The target was a DUF4189 domain-containing protein from Pseudomonadota.

Target sequence: MKQTMMNTAAGVLAAVLLGSAGLAYANPYPVGSQQWHNYNGAMQSEADRIQRERNATRQQPINRGPTAAEIRAWEQREAKVQAEIAELRRTPFYMAIAYDFDTRQSMWSGGYISEHRAVEETLKQCSSSNCRVIRTFANTCAAVVEPDSRAKSAADIFVALDKDDRQAAAKAMHSCEAQHGAGNCSYWQVRKPLCTGYDYSIYGQH

Starting minibinder sequence: MEELFDELLRKVFQEYKSPEKKYLFFMGLQAAKASEDPAKALREFAEEQIAAGLDVTPEDRARFEELARNYEEAAR

Computed backbone of the complex, before any changes:
């Protein structure tokens, strides 16, 4: 899945909250984008249609633009939408990563607002008592690298965090190879770096 | 079709109070928006979250399928 959120996430989040189902007229797209311009045009066209219908039933001339009260109501709805988007963006969504040193399996669970819950849900996937959380994190990416020799404890597992999934991967590999030598480390089994948080896809951009 | 993204996500935000559910369905709809095949992207996203061990209830899974069908209907 292609991750486009890092560069346009604000616009996408705004799109979420601007539906016509009665809440907001706030433009959901990045300011200046083609989608932003198209949205503004569509909203103006609907406003014009509504005004024409009202005019068809009116008894006397009224002003032809939105009233000050209508502008303030729209501004209030937009502010609420933007506040909800901002709240979700700053909300820590935790992930935990664990490794079962007996079965040599890795597991994870993420998208929780509680670090404790992320740990609990991850450990439920364990099949042995030698399964341990390696790392917890929120609103970033993690990469895991292990030496080609069998890992026996958390100290044998190299984890790096970075908001850029490729950088997390590079940092973790560098750390392992600095200790074990070039070519003696592997990325955690078959898994890509893992990400969590409003602006991320769980498997990163790549 | 981009207007459908706005409509569906607005409904999700209204339907769910939980930040975790809002996040879950937001991620799925963003995957759909970024895809040339939004319905396929939504179904694949749902299965990826289940495989990743996220708390995806049967009701959440059904909701992802419903969202995917909305995109299929709009593409006709």
């Amino acid at each position: 899945m292609k991750q486009t959120m890092m560069n346009t996430a604000a616009g996408v989040l705004a799109a979420v909250l601007l539906g016509s189902a009665g809440l907001a007229y706030a433009n959901p797209y990045p300011v200046g984008s083609q989608q932003w311009h198209n949205y503004n045009g569509a909203m103006q066209s609907e406003a014009d249609r509504i005004q024409r219908e009202r005019n068809a039933t009116r008894q006397q001339p009224i002003n032809r633009g939105p009233t000050a009260a209508e502008i303030r109501a729209w501004e209030q709805r937009e502010a609420k939408v933007q506040a909800e988007i901002a709240e979700l963006r700053r909300t820590p969504f935790y992930m935990a990563i664990a490794y079962d040193f007996d079965t040599r399996q890795s597991m994870w669970s993420g998208g929780y607002i509680s670090e404790h819950r992320a740990v609990e849900e991850t450990l439920k996937q364990c099949s042995s008592s030698n399964c341990r959380v390696i790392r917890t994190f929120a609103n970033t990416c993690a990469a895991v690298v292990e030496p080609d020799s069998r890992a026996k404890s958390a100290a044998d597992i190299f984890v790096a965090l970075d908001k850029d999934d490729r950088q997390a991967a590079a940092k973790a590999m560098h750390s392992c190879e600095a200790q074990h030598g070039a070519g003696n480390c592997s990325y955690w089994q078959v898994r890509k770096p893992l990400c969590t948080g409003y602006d991320y896809s769980i498997y990163g951009q790549h | 079709m981009e207007e459908l993204f706005d409509e569906l996500l607005r409904k999700v935000f209204q339907e769910y109070k939980s930040p975790e559910k809002k996040y879950l369905f937001f991620m799925g709809l963003q995957a759909a928006k970024a895809s040339e095949d939004p319905a396929k992207a939504l179904r694949e996203f749902a299965e990826e979250q289940i495989a990743a061990g996220l708390d995806v209830t049967p009701e959440d899974r059904a909701r992802f399928e419903e969202l995917a069908r909305n995109y299929e209907e709009a593409a006709r």

Every structure and every effect on binding described here was computed, not measured.

## Round 1: L54V

L54V, in a binder loop, was predicted to strengthen binding and gave the new working design. Leucine had rested against target G110, whereas valine only grazed target S109, G110 and Y112. The binder adopted a different pose, so the gain may have come from the overall fit more than from the valine's own contacts.

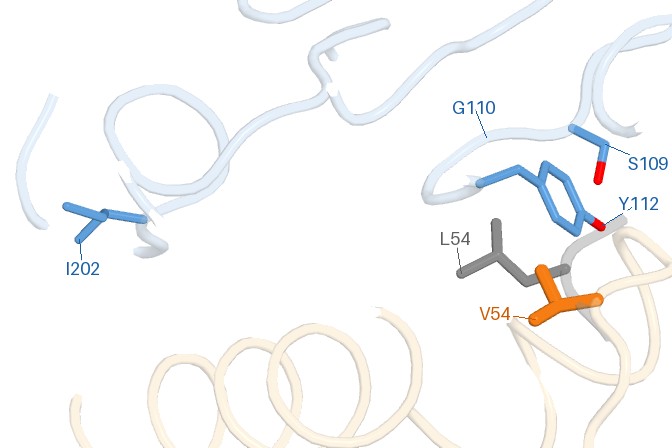
L54V beside target S109, G110 and Y112, with the old side chain gray, the new one orange and target residues blue. Each close-up shows one of several predicted models, with close polar atoms joined by dashes; a bond that most other predictions lack is treated as absent in the text.

## Round 2: F13S

In the binder's first helix, F13S was predicted to be harmless, with no gain, and was not kept. Serine exchanged the ring's packing against target V81, E84, I85 and L88 for a hydrogen bond to E84. The binder shifted, bringing its M27 and Q30 to target Y198 and its G53 backbone to target Y112, which may have compensated.

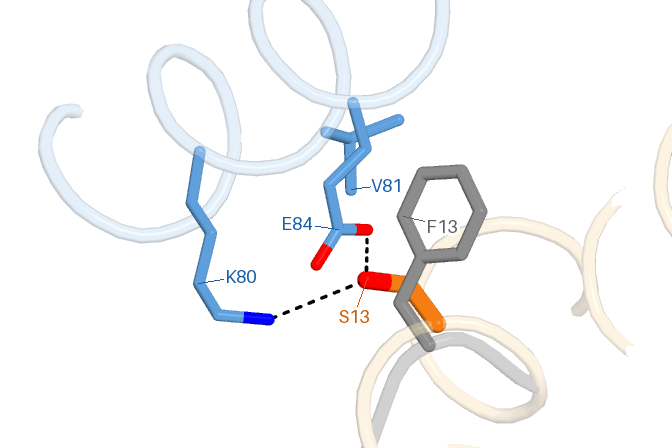
F13S near target K80, V81 and E84, with the old binder superimposed on the new pose.

## Round 3: E20I

E20I, early in the second helix, was predicted to weaken binding greatly and was discarded. Glutamate had lain against target Y112 and I113, hydrogen-bonded to the I113 backbone and formed a salt bridge with target R117. An isoleucine side chain can make neither polar interaction, which may explain why the variant could not be placed reliably.

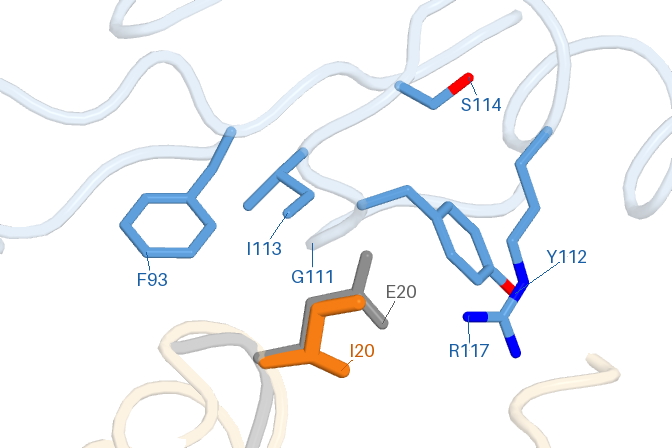
E20I overlaid on the earlier pose, near target Y112, I113 and R117.

## Round 4: D6E

Predicted binding was essentially unchanged by D6E, so the working design kept its aspartate. The pose moved, but neither acid at this first-helix position made a lasting contact with the target.

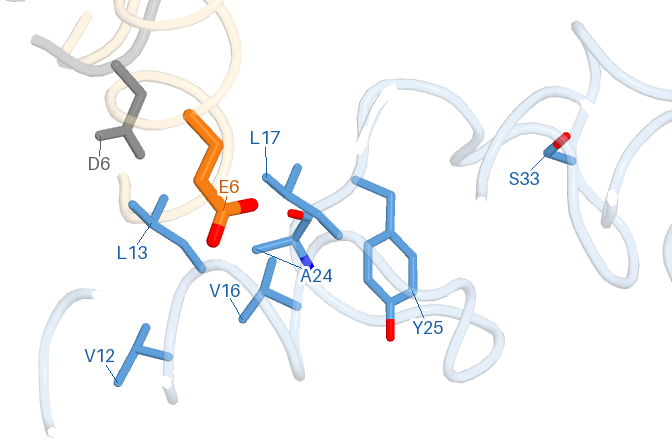
D6E with target V12, L13, V16 and L17.

## Round 5: Y23V

Y23V, in the second helix, was predicted to be helpful and was carried forward. Tyrosine had contacted target F93, G111, G197, Y198 and S201, with hydrogen bonds to S201 and the G197 backbone. Valine kept F93 and Y198 and added target L88, suggesting that nonpolar packing mattered more here than those bonds. The accompanying shift may also have helped: binder G53 gained a backbone hydrogen bond with target G110, and binder D55 settled against target Y112.

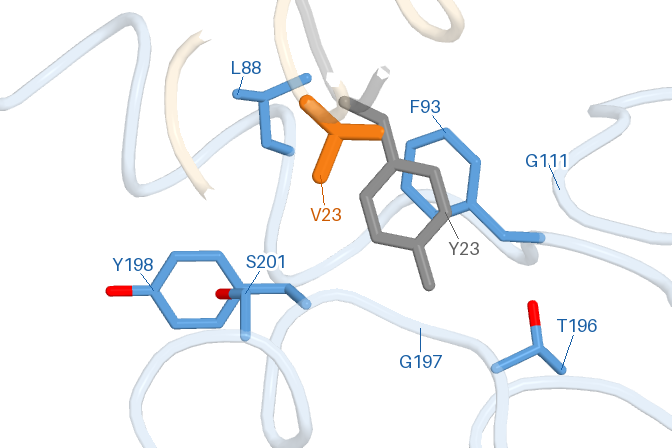
Y23V among target L88, F93, G197, Y198 and S201.

## Round 6: F13M

F13M was predicted to be very harmful and was dropped. The binder's phenylalanine had covered V81, E84, I85 and L88 on a target helix, and with methionine no dependable pose emerged. A flexible chain may substitute poorly for a flat ring, but serine had been tolerated before Y23V, and the contacts did not explain the difference.

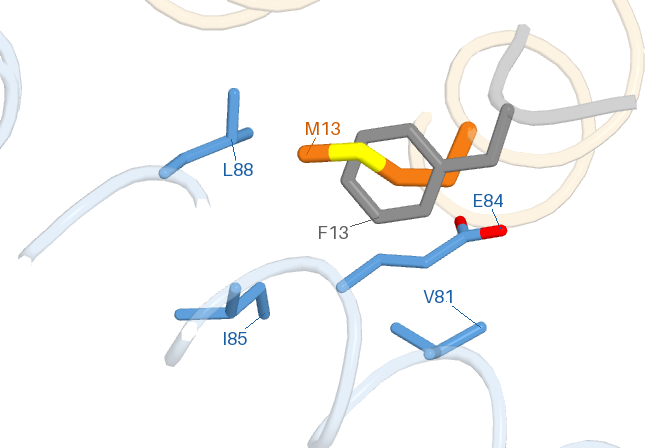
F13M against target V81, E84, I85 and L88.

## Round 7: F13M and D55L

Combining F13M with the loop substitution D55L was predicted to weaken binding sharply, and neither was kept. Of the ring's target partners, methionine retained only E84. Leucine stayed against target Y112 but lost the aspartate's salt bridge to target R117, and the altered pose put binder D6 near the similarly charged target E78. Since F13M had fared very poorly alone, D55L could not be blamed separately.

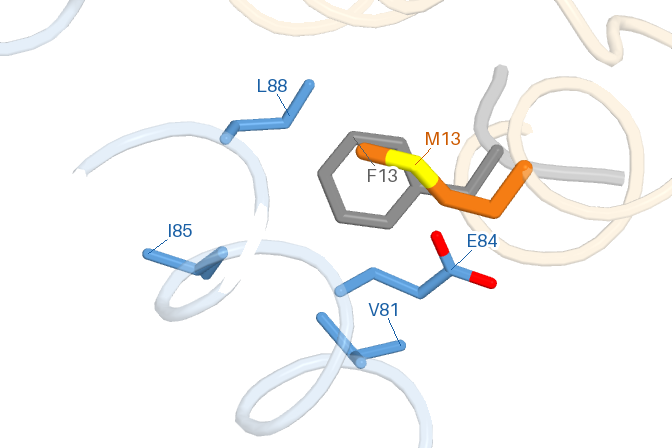
F13M in the double variant, with target V81, E84, I85 and L88.

## Round 8: E20D

Shortening an acid with E20D was predicted to be very harmful, so glutamate stayed. The variant had no trustworthy placement despite keeping its charge. Taken with E20I, this suggested that the contacts around target Y112, I113 and R117 needed both a carboxylate and glutamate's reach.

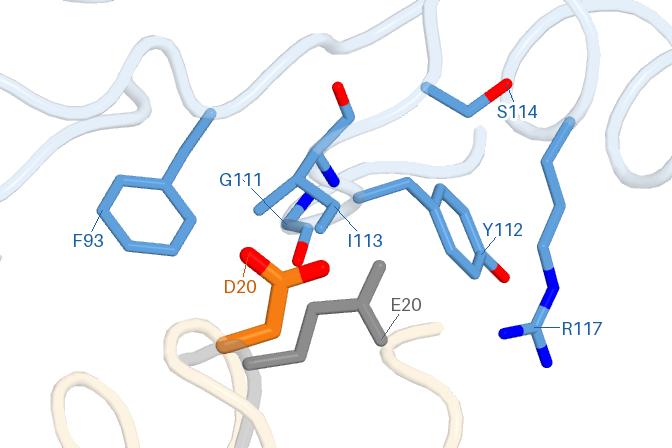
E20D superimposed on the earlier pose, beside target Y112, I113 and R117.

## Round 9: R10M and D55P

Together, R10M and D55P were predicted to be neutral and were not adopted. In the first helix, methionine preserved the packing against target R77 and V81 while removing a positive charge close to R77. In the loop, proline still met target Y112 but gave up the salt bridge to target R117. A gain and a loss may have cancelled, or both may have mattered little.

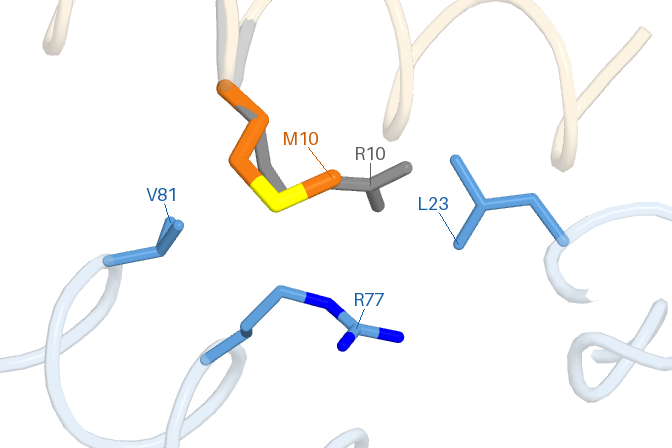
R10M near target R77 and V81, with the old binder laid over the new pose.

## Round 10: Q30K

Q30K, in the second helix, was predicted to be harmless but no better, leaving the working design unchanged. Glutamine had leaned on target I202, while lysine, in a shifted pose, merely brushed target Y198. The I202 contact therefore seemed dispensable.

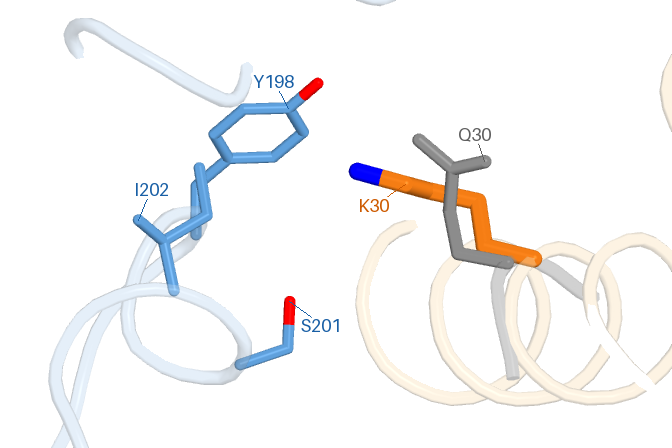
Q30K with target Y198, S201 and I202.

## Round 11: E20D and F26D

The pair E20D and F26D was predicted to weaken binding severely and was set aside. No convincing pose remained. Binder F26, in the second helix, had packed against target I85 and Y198, where burying a charge would probably be costly. However, E20D alone had already caused a large loss, so the effect of F26D remained unknown.

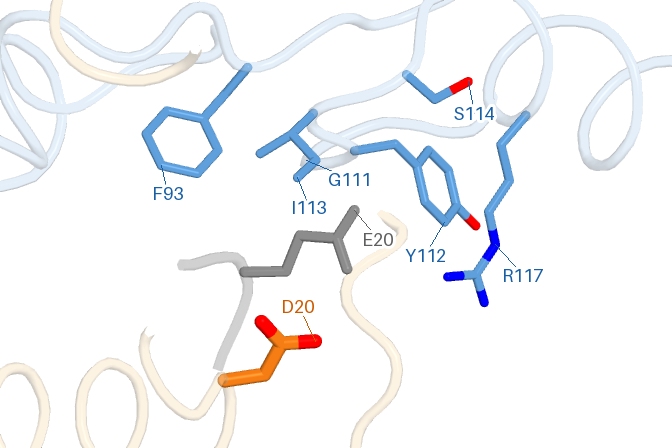
E20D in the double variant, overlaid on the earlier pose near target Y112, I113 and R117.

## Round 12: A51I

In the third helix, A51I was predicted to be very harmful and was not retained. Alanine had made only glancing contact with target W108, and the isoleucine variant's position was uncertain. A bulky, beta-branched residue might have disturbed the helix or the following loop, but the contacts offered no clear explanation.

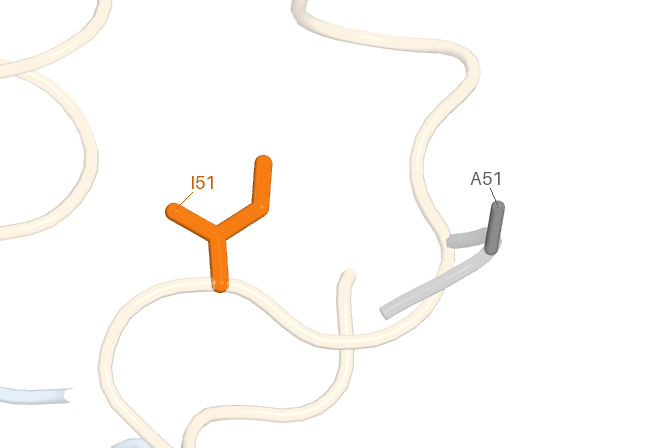
A51I laid over the earlier pose, with no target residue near enough to be drawn.

## Round 13: Q30S

Q30S was predicted to weaken binding, and glutamine was kept. The pose moved, and serine only skimmed target I202, where glutamine had packed. Lysine had lost that packing without penalty, so serine's shorter length or lower helix propensity seemed the likelier cause.

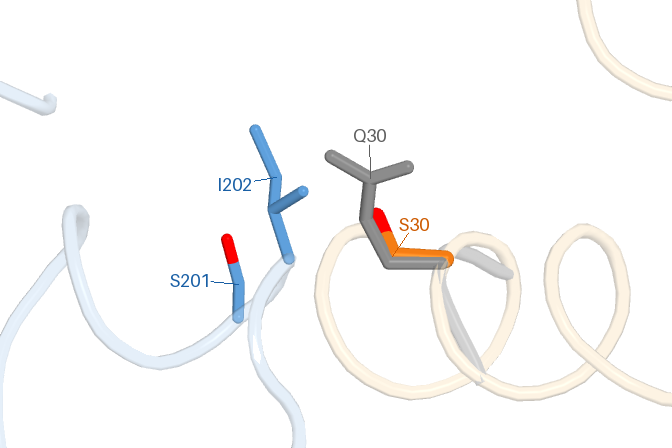
Q30S beside target S201 and I202, with the old binder superimposed on the new pose.

## Round 14: R10E and V23W

R10E and V23W together were predicted to strengthen binding, and both entered the working design. Glutamate still lay against target R77 and V81, but replaced a like-charge encounter with a salt bridge to R77. Tryptophan kept valine's contacts with target L88 and F93, left Y198, and spread its broad ring to R89, G197 and D199.

As the binder shifted, its M27 reached target D199 and Y200, and its F45 also met Y200. In exchange, binder P19 left target F93, binder F26 left target Y198, and binder E20 lost its salt bridge to target R117. Both substitutions made chemical sense, but neither was tested alone.

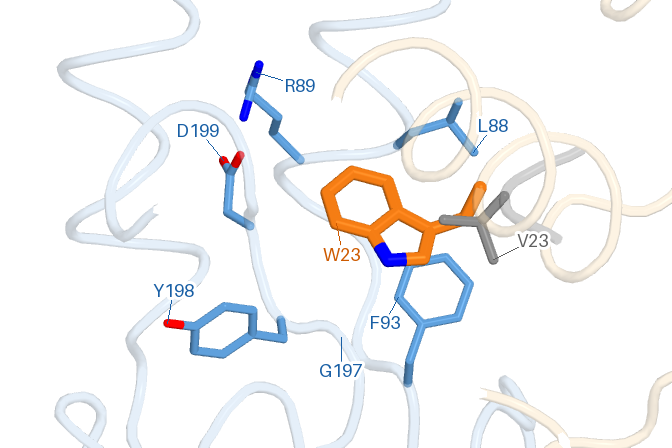
V23W among target L88, R89, F93, G197, Y198 and D199.

## Round 15: P19L and E48Q

Little change in binding was predicted for P19L with E48Q, and the pair was not kept. At the start of the second helix, leucine traded proline's contact with target I113 for target E87, L88 and F93. In the third helix, glutamine lost glutamate's hydrogen bond to target Y200 and only grazed Y200 and Q205. The two effects may have offset each other.

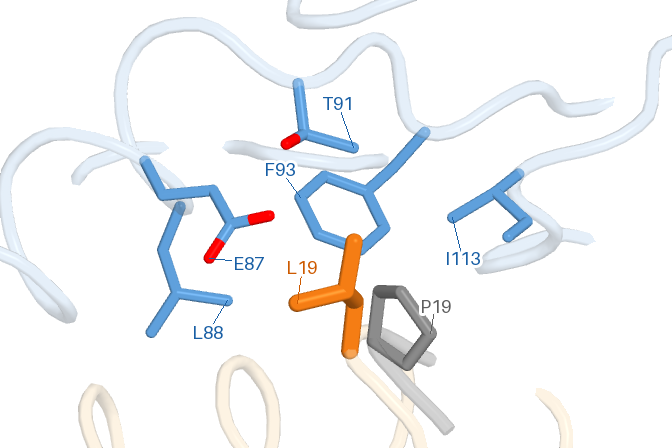
P19L with target E87, L88, F93 and I113.

## Round 16: D55I

D55I was predicted to be neutral, so aspartate remained. Isoleucine maintained the packing against target Y112 and gained a backbone-to-backbone hydrogen bond with target G110, while binder Q49 formed a hydrogen bond to target Y200. Why these additions brought no benefit was unclear.

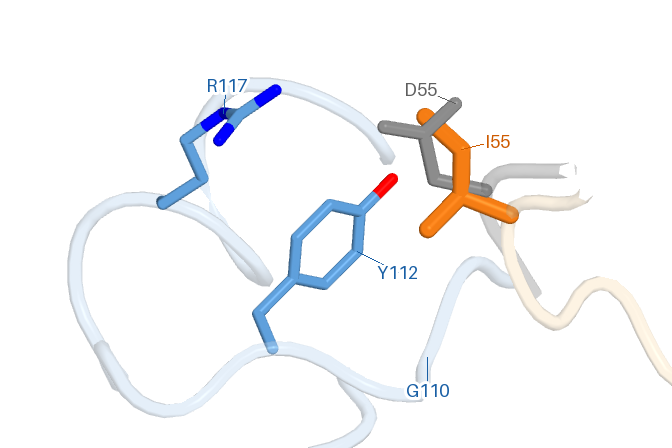
D55I beside target G110, Y112 and R117.

## The final design

The best design came from round 14 and differed from the start by R10E, Y23W and L54V. It was predicted to bind far more strongly than the start, with a confidently modelled interface.

Final sequence: MEELFDELLEKVFQEYKSPEKKWLFFMGLQAAKASEDPAKALREFAEEQIAAGVDVTPEDRARFEELARNYEEAAR

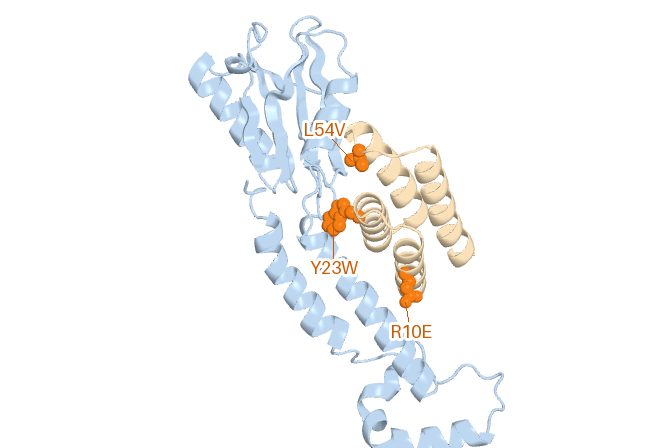
The final complex, with the target pale blue, the binder pale orange and side chains that differ from the start shown as orange spheres.

## What the predictions favored

Along the target helix from R77 to R89, the predictions favored nonpolar packing flanked by complementary charges. Binder L9, F13 and F26 covered target V81, I85 and L88, while binder E10 and K22 paired with target R77 and E84, respectively. At binder position 23, they favored a hydrophobic side chain touching target L88 and F93, with tryptophan, accompanied by E10, doing best.

Beside target Y112 and I113, they favored glutamate at binder position 20. The backbone of binder A52 and G53 hydrogen-bonded to the target strand from W108 to G110, and nearby, valine was preferred to leucine at binder position 54. Binder M27, F45 and E48 gathered around target Y200.

The substitutions to avoid were E20I, E20D, F13M and A51I and, less severely, Q30S. Binder positions 6, 19, 48 and 55 each tolerated a change, although extra contacts alone did not ensure stronger predicted binding.